Edits to a minibinder against a Kazal-like domain-containing protein

Target, a Kazal-like domain-containing protein from Bacteroidota: MKQFKSFTVVFSVMLLIFSGSCQKSDSECIDESRMSNNPCTLDYNPVCGCDGRTYSNACFADRAGVTRWTPGVCP

Starting minibinder, 76 residues: DDESEEEYIEIIREILALLKKLLKTGKARITRDPDDPSIYYLEINGKATKIENLIKMLENEDIARQVLEVFREIAQ

The predicted pose of the binder on its target:
Amino acid sequence: MKQFKSFTVVFSVMLLIFSGSCQKSDSECIDESRMSNNPCTLDYNPVCGCDGRTYSNACFADRAGVTRWTPGVCP
Amino acid sequence: DDESEEEYIEIIREILALLKKLLKTGKARITRDPDDPSIYYLEINGKATKIENLIKMLENEDIARQVLEVFREIAQ
Repeated sequence: MKQFKSFTVVFSVMLLIFSGSCQKSDSECIDESRMSNNPCTLDYNPVCGCDGRTYSNACFADRAGVTRWTPGVCP
Repeated sequence: DDESEEEYIEIIREILALLKKLLKTGKARITRDPDDPSIYYLEINGKATKIENLIKMLENEDIARQVLEVFREIAQ
């Protein structure tokens, strides 16, 4: 009985944390204020964006608003 | 799966159609490496890209969509 009520309180707190975290998640990978139509060259130096998409080069990742990437094609 | 394959094929078809248009209008050019006759370049937007690299780019659907965006922008 006591453990069941404590479990409910923990779940309620977790739900509140999830609500706040959702806003920060979106701004950590894709920064919409960085999205642009700036021209990029067709240089082939692939990067894997934090969004899980492969970009031809860092210029394409940057114009899509991706804030972090690693060298190479996404797995 | 069939829908994804059809979209990819249509992306490739549009890229090829735009490339043909860009070549006809002089906005793009295909040149051969003077030192190695097996190497060809696509000269577009002031830059030269090896054709073999462009083929690699088109093999990935995400990258092919990015190439399509560039060709659409240049063809305007």

All structures and effects on binding were predicted by computer, and none was measured.

Mutant 1. Methionine in place of Lys47, on strand 3 of the starting binder, had a negative predicted effect. The lysine had rested against target Thr41. Methionine offered similar length without the polar tip, but the mutant could not be placed reliably on the target, so its contacts were unknown. The starting design served as the current lead.

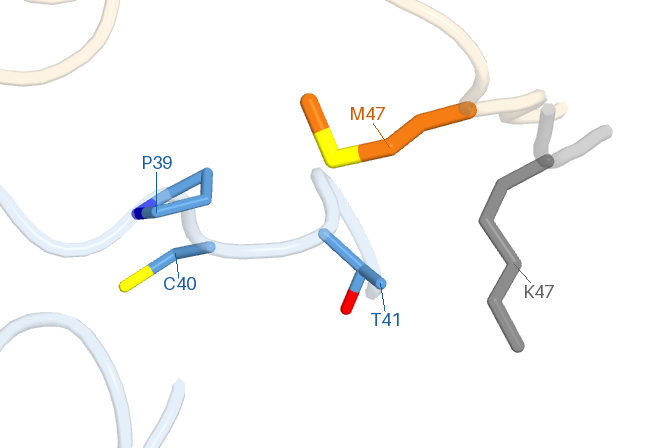
Methionine (orange) in place of binder Lys47 (gray), with target Pro39, Cys40 and Thr41 in blue. Each close-up shows one of several predicted models, with close polar atoms joined by dashes; the text follows the consensus of the predictions, so the two can differ.

Mutant 2. With aspartate in place of Glu73, on helix 3, the predicted effect was neutral, and the edit was not kept. The glutamate had formed a salt bridge with target Arg63. Retaining the negative charge may have made the shorter side chain tolerable, although the modelled complex was too uncertain to show whether the bridge survived.

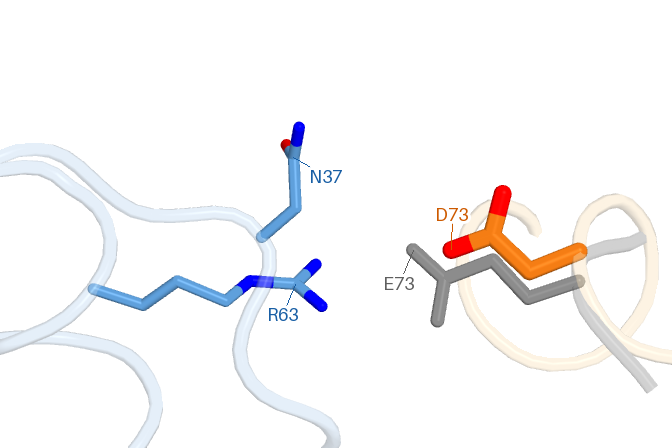
Aspartate in place of binder Glu73, with target Asn37 and Arg63.

Mutant 3. Serine in place of Gln66, on helix 3, gave a negative predicted effect. The glutamine had hydrogen-bonded to the backbone of target Thr54 and Ser56 while lying against target Tyr55 and Phe60. No dependable binding geometry emerged for the mutant, but serine was probably too short to span these partners.

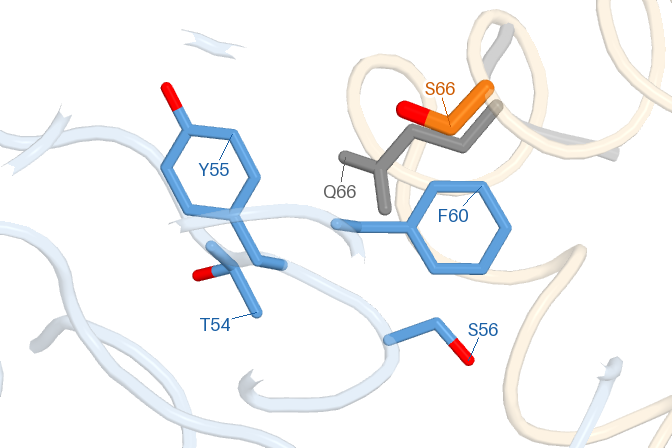
Serine in place of binder Gln66, overlaid on the earlier pose, with target Thr54, Tyr55, Ser56 and Phe60.

Mutant 4. This mutant combined phenylalanine in place of Lys47 (strand 3), alanine in place of Asn60 (a loop), and, on helix 3, valine in place of Ile63 and alanine in place of Glu73. The predicted effect was negative. The edits shortened a side chain that had covered target Thr54, Tyr55 and Ser56 and removed an acidic partner of target Arg63. The new contacts were unresolved, and no single edit could be blamed.

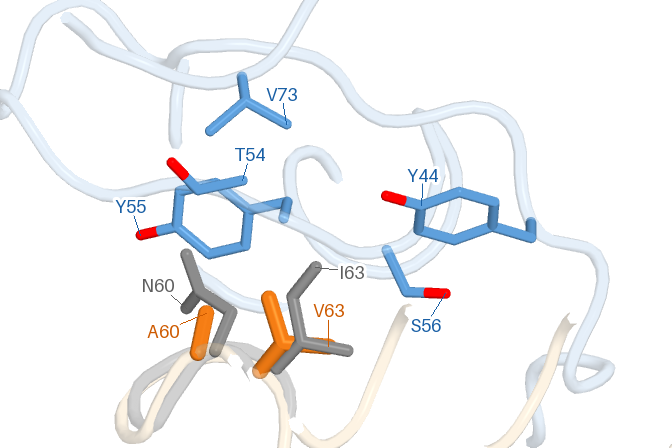
Valine and alanine in place of binder Ile63 and Asn60, overlaid on the earlier pose, with target Thr54 to Ser56 and Val73.

Mutant 5. For tyrosine in place of Phe71, on helix 3, the predicted effect was negative. The phenylalanine had made a hydrophobic contact with target Leu42. An added hydroxyl may have been too bulky or polar there, though the mutant's position on the target was uncertain.

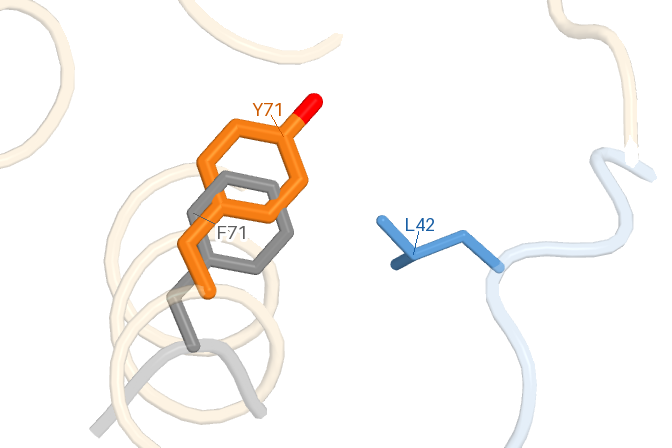
Tyrosine in place of binder Phe71, with target Leu42.

Mutant 6. Tryptophan in place of Phe71 also had a negative predicted effect. Whether the ring still met target Leu42 could not be established. Together with the tyrosine result, this suggested little room for an aromatic side chain larger than phenylalanine.

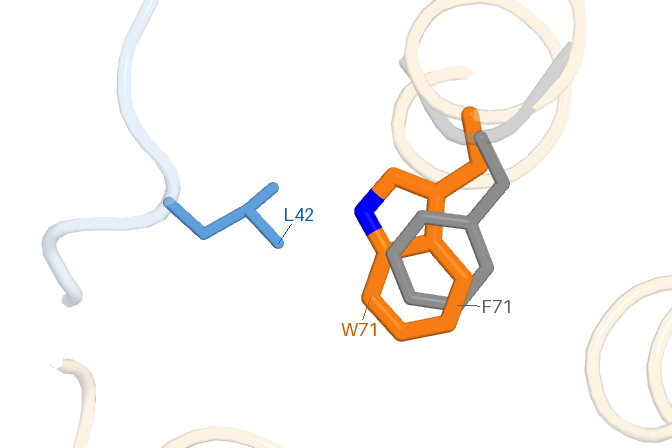
Tryptophan in place of binder Phe71, overlaid on the earlier pose, with target Leu42.

Mutant 7. Threonine in place of Asp62, on helix 3, was negative in its predicted effect. The aspartate had only grazed target Arg53 and Thr54, and the mutant gave no trustworthy complex, so contacts explained little. Losing a negative charge near the arginine was one possible cause.

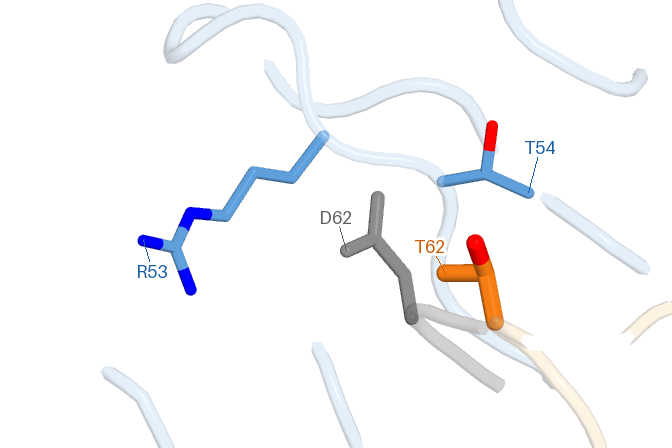
Threonine in place of binder Asp62, with target Arg53 and Thr54.

Mutant 8. Methionine in place of Ile63, on helix 3, had a large positive predicted effect, and this mutant became the current lead. Methionine preserved the isoleucine's contacts with target Thr54, Tyr55 and Ser56 and also reached target Tyr44. Nearby, target Ser56 gained a contact with binder Met57 and a hydrogen bond with binder Gln66, while binder Phe71 lost its contact with target Leu42. Isoleucine branches close to the backbone, and the longer, more flexible methionine probably followed this surface more closely, letting its neighbours settle against the target.

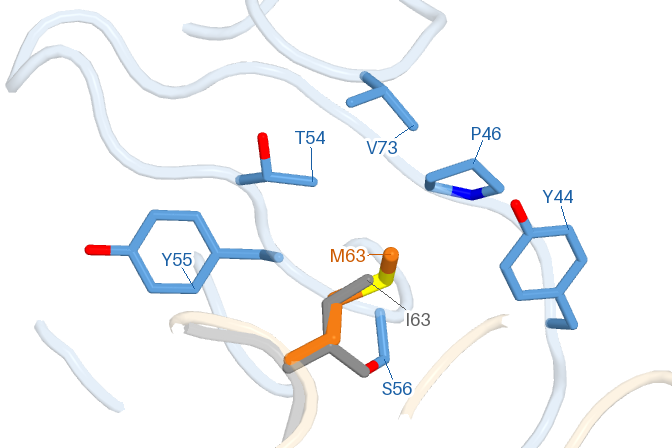
Methionine in place of binder Ile63, with target Tyr44, Thr54, Tyr55 and Ser56.

Mutant 9. Glycine in place of Lys56 (helix 2), glutamate in place of both Asn60 and Asp62, and arginine in place of Gln66 together had a large negative predicted effect. In the current lead, binder Lys56 lay against target Tyr44, and binder Asp62 now formed a salt bridge with target Arg53 and a hydrogen bond to the backbone of target Thr54. The mutant could not be positioned with confidence. Arginine may have disrupted the glutamine's hydrogen bonds, and glycine may have loosened helix 2, but these effects were not separated.

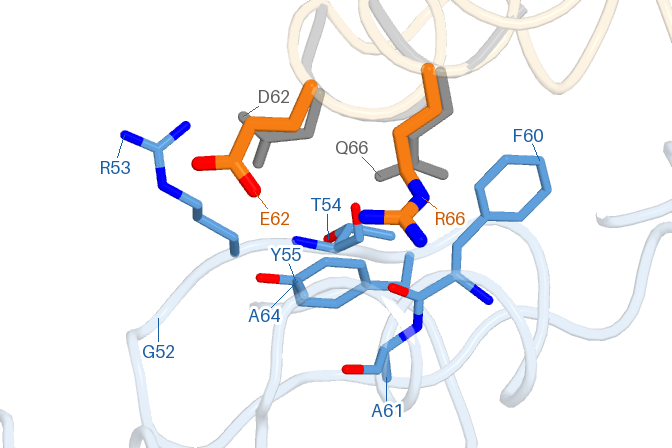
Arginine and glutamate in place of binder Gln66 and Asp62, overlaid on the earlier pose, with target Arg53, Thr54, Tyr55 and Phe60.

Mutant 10. The predicted effect of glutamine in place of Lys47 was neutral, leaving the current lead unchanged. Glutamine maintained the contact with target Thr41 and added hydrogen bonds to target Asp43 and the backbone of target Leu42. Such bonds replace others made with water, which might explain why they brought no net gain.

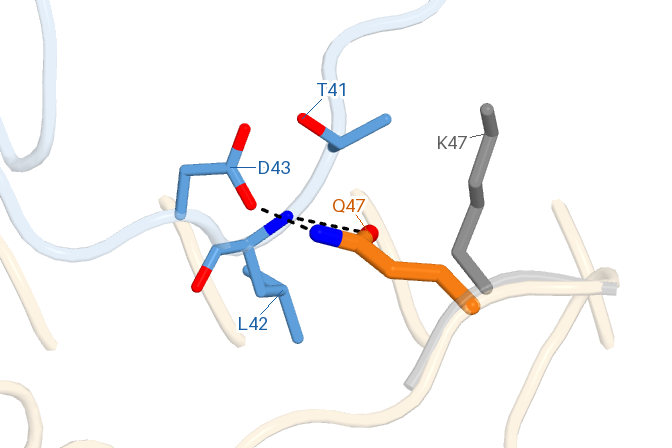
Glutamine in place of binder Lys47, with target Thr41, Leu42 and Asp43.

Mutant 11. Helix 3 received valine in place of Asp62, glutamate in place of Met63, glycine in place of Glu69 and leucine in place of Val70. The predicted effect was strongly negative. The edits removed acidic partners of target Arg53 and Arg63, put a charge where methionine had met target Tyr44 and Tyr55, and enlarged the side chain facing target Leu42 and Phe60. Any of these could have contributed, and no reliable complex was obtained.

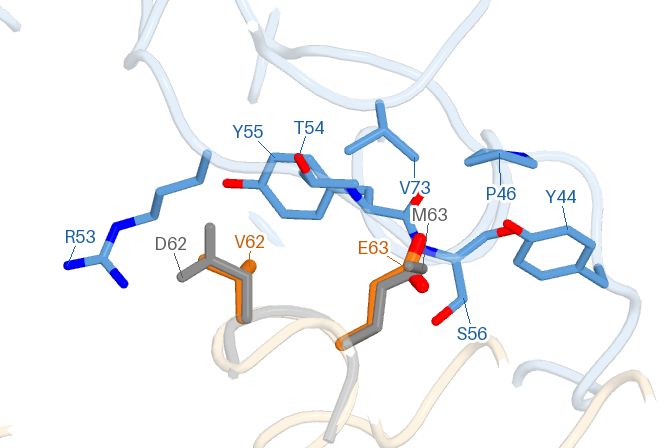
Glutamate and valine in place of binder Met63 and Asp62, overlaid on the earlier pose, with target Tyr44 and Arg53 to Ser56.

Mutant 12. With valine in place of Ile74, on helix 3, the predicted effect was positive, and the edit joined Met63 in the current lead. Neither side chain touched the target consistently. Elsewhere, binder Thr49 on strand 3 gained a hydrogen bond to the backbone of target Leu42. The smaller residue may have adjusted the binder's own packing, an indirect route that the contacts could not confirm.

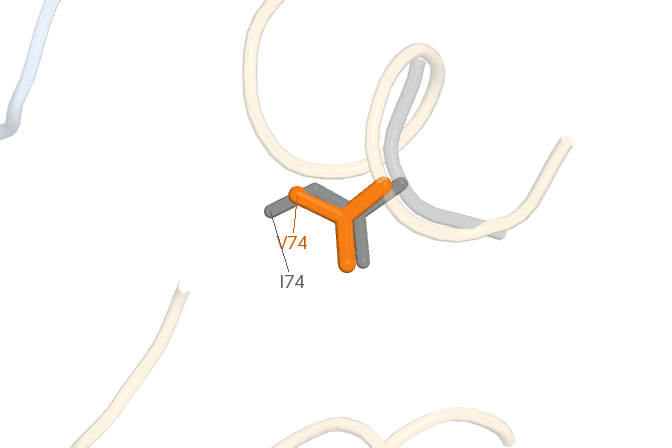
Valine in place of binder Ile74, with no target residue near enough to draw.

Mutant 13. Threonine in place of Ser38 had a neutral predicted effect and was not carried forward. This binder loop position made no persistent contact with the target before or after, consistent with an extra methyl group mattering little.

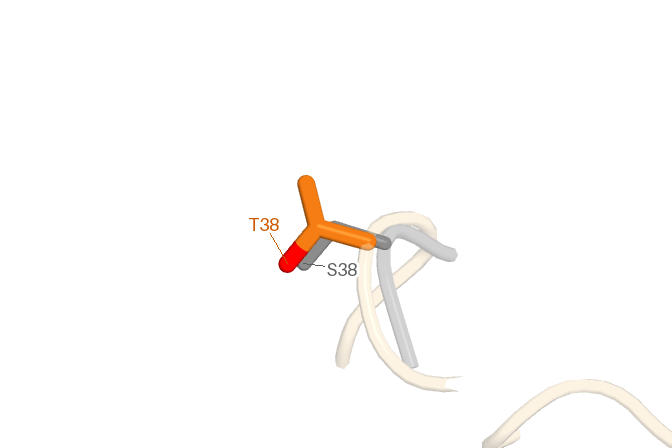
Threonine in place of binder Ser38, with no target residue near enough to draw.

Mutant 14. Tyrosine in place of Lys56, on helix 2, produced a negative predicted effect. Like the lysine, it lay against target Tyr44, but binder Asp62 lost its packing against target Thr54. The ring thus found no new partner, and its bulk may have shifted the binder slightly.

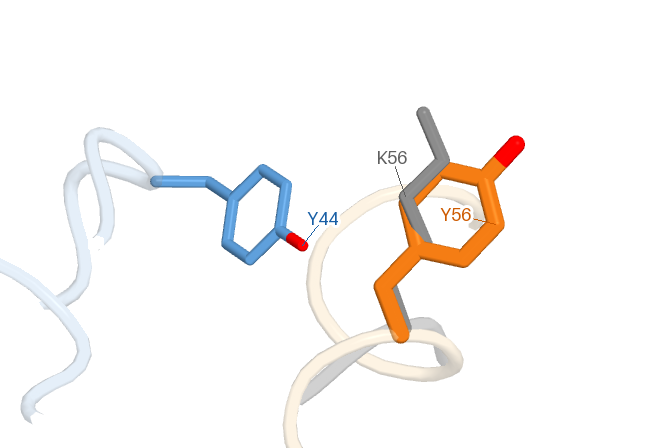
Tyrosine in place of binder Lys56, with target Tyr44.

Mutant 15. For lysine in place of Glu73, the predicted effect was negative. The salt bridge with target Arg63 disappeared, and the lysine merely brushed target Asn37. Since aspartate had been tolerated here, a negative charge facing the arginine appeared to matter more than exact side-chain length.

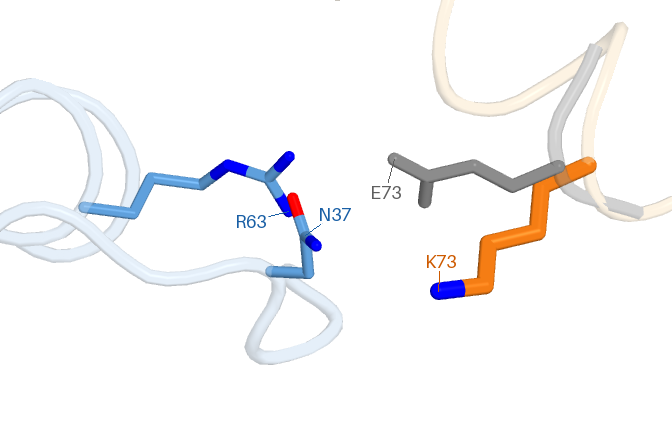
Lysine in place of binder Glu73, with target Asn37 and Arg63.

Mutant 16. Histidine in place of Lys56, glutamine in place of Met63, proline in place of Gln66 and glycine in place of Glu69 gave a large negative predicted effect. The original residues had engaged target Tyr44, Thr54 to Ser56, Phe60 and Arg63, whereas the mutant had no well-defined binding mode. Besides removing these side chains, the edits may have destabilized helix 3, since proline and glycine both disfavor helices. Their individual shares were unknown.

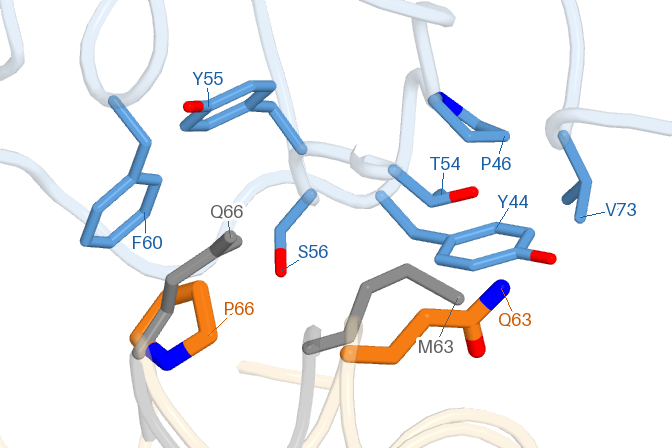
Glutamine and proline in place of binder Met63 and Gln66, overlaid on the earlier pose, with target Tyr44, Thr54 to Ser56 and Phe60.

Mutant 17. Asparagine in place of Lys56 and isoleucine in place of Met57, on helix 2, were combined with leucine in place of Val67 and glycine in place of Glu73, on helix 3. The predicted effect was strongly negative. Both new helix 2 residues still met target Tyr44, but the isoleucine lacked the methionine's contacts with target Leu42 and Ser56. Binder position 73 lost its salt bridge to target Arg63, binder Lys47 lost one it had by then formed with target Asp43, and binder Asp62 disengaged from target Thr54. Closer packing of binder Leu67 against target Leu42 apparently did not offset these losses.

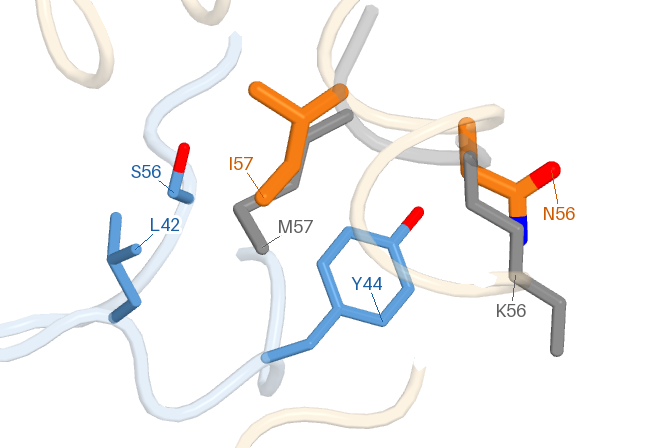
Isoleucine and asparagine in place of binder Met57 and Lys56, with target Leu42, Tyr44 and Ser56.

Mutant 18. With tryptophan in place of Glu3 (helix 1), valine in place of Thr49, methionine in place of Leu54 (helix 2) and isoleucine in place of Asp62, the predicted effect was strongly negative. Binder Glu3 and Leu54 had made little or no target contact, whereas binder Thr49 and Asp62 had hydrogen-bonded to the backbone of target Leu42 and Thr54, respectively. Nonpolar side chains cannot form such bonds, a plausible cause, although the edits came together and the mutant's placement was uncertain.

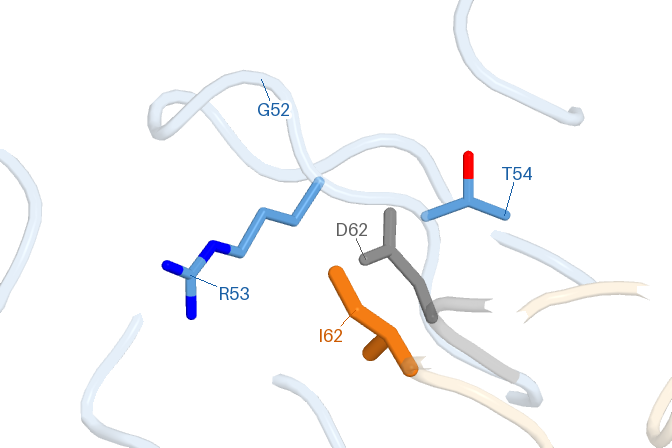
Isoleucine in place of binder Asp62, with target Gly52, Arg53 and Thr54.

Mutant 19. Asparagine in place of Asp2 (helix 1), glutamine in place of Lys47, and lysine in place of both Glu52 and Glu59 (helix 2) had a positive predicted effect, and all entered the current lead. The glutamine stayed against target Thr41 but gave up the lysine's salt bridge with target Asp43. The other edited positions had no lasting target contact before or after, so the contacts did not explain the gain. Glutamine alone had been neutral in an earlier background, which hinted at a role for the binder's altered surface charge without isolating any edit.

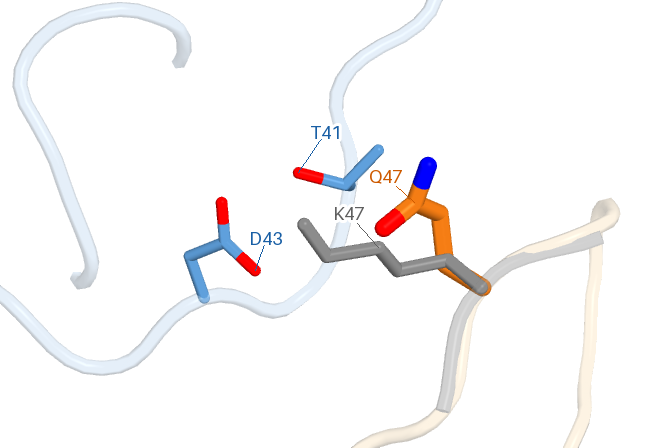
Glutamine in place of binder Lys47, with target Thr41 and Asp43.

Mutant 19 was the best design overall, with a confidently modelled interface and a large positive predicted effect relative to the start. It differed from the starting binder by Asn2, Gln47, Lys52, Lys59, Met63 and Val74.

Final sequence: DNESEEEYIEIIREILALLKKLLKTGKARITRDPDDPSIYYLEINGQATKIKNLIKMLKNEDMARQVLEVFREVAQ

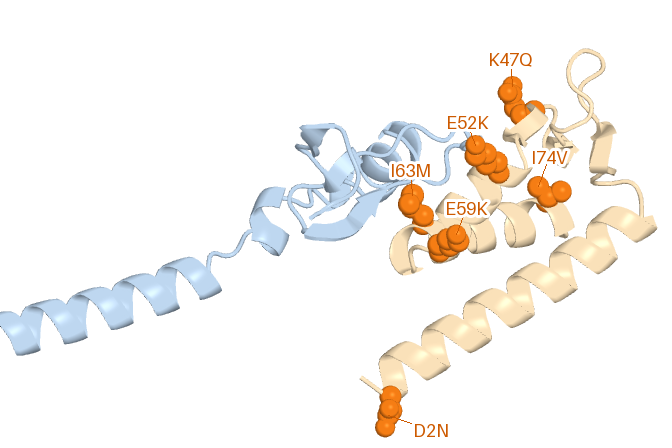
The whole final complex, with the target pale blue, the binder pale orange and side chains that differ from the start as orange spheres.

Overall, the predictions favored a binder that laid helix 3 along target Arg53 to Ser56 and against target Phe60 and Arg63. Binder position 63 was best served by a long, flexible, nonpolar side chain, with methionine reaching target Tyr44 and giving the largest single predicted gain. Position 66 favored glutamine, long enough to hydrogen-bond to the target backbone while lying against its aromatic rings. Acidic residues suited binder position 62, beside target Arg53, and positions 69 and 73, facing target Arg63. Binder Met57 and Val70 supplied hydrophobic contacts around target Leu42, although they, like Glu69, were never edited alone. Binder Asn53 and Lys56 rested against target Tyr44, and the polar Gln47 and Thr49 of strand 3 met target Thr41 and Leu42. Outside the contact surface, the predictions preferred valine to isoleucine at binder position 74.

The predictions disfavored shortening binder Gln66 to serine, removing the charge of Asp62, reversing that of Glu73, enlarging Phe71, and placing methionine at position 47 or tyrosine at position 56. Combinations that put glycine or proline into the binder's contacting helices also fared very poorly, and added hydrogen bonds alone did not guarantee better predicted binding.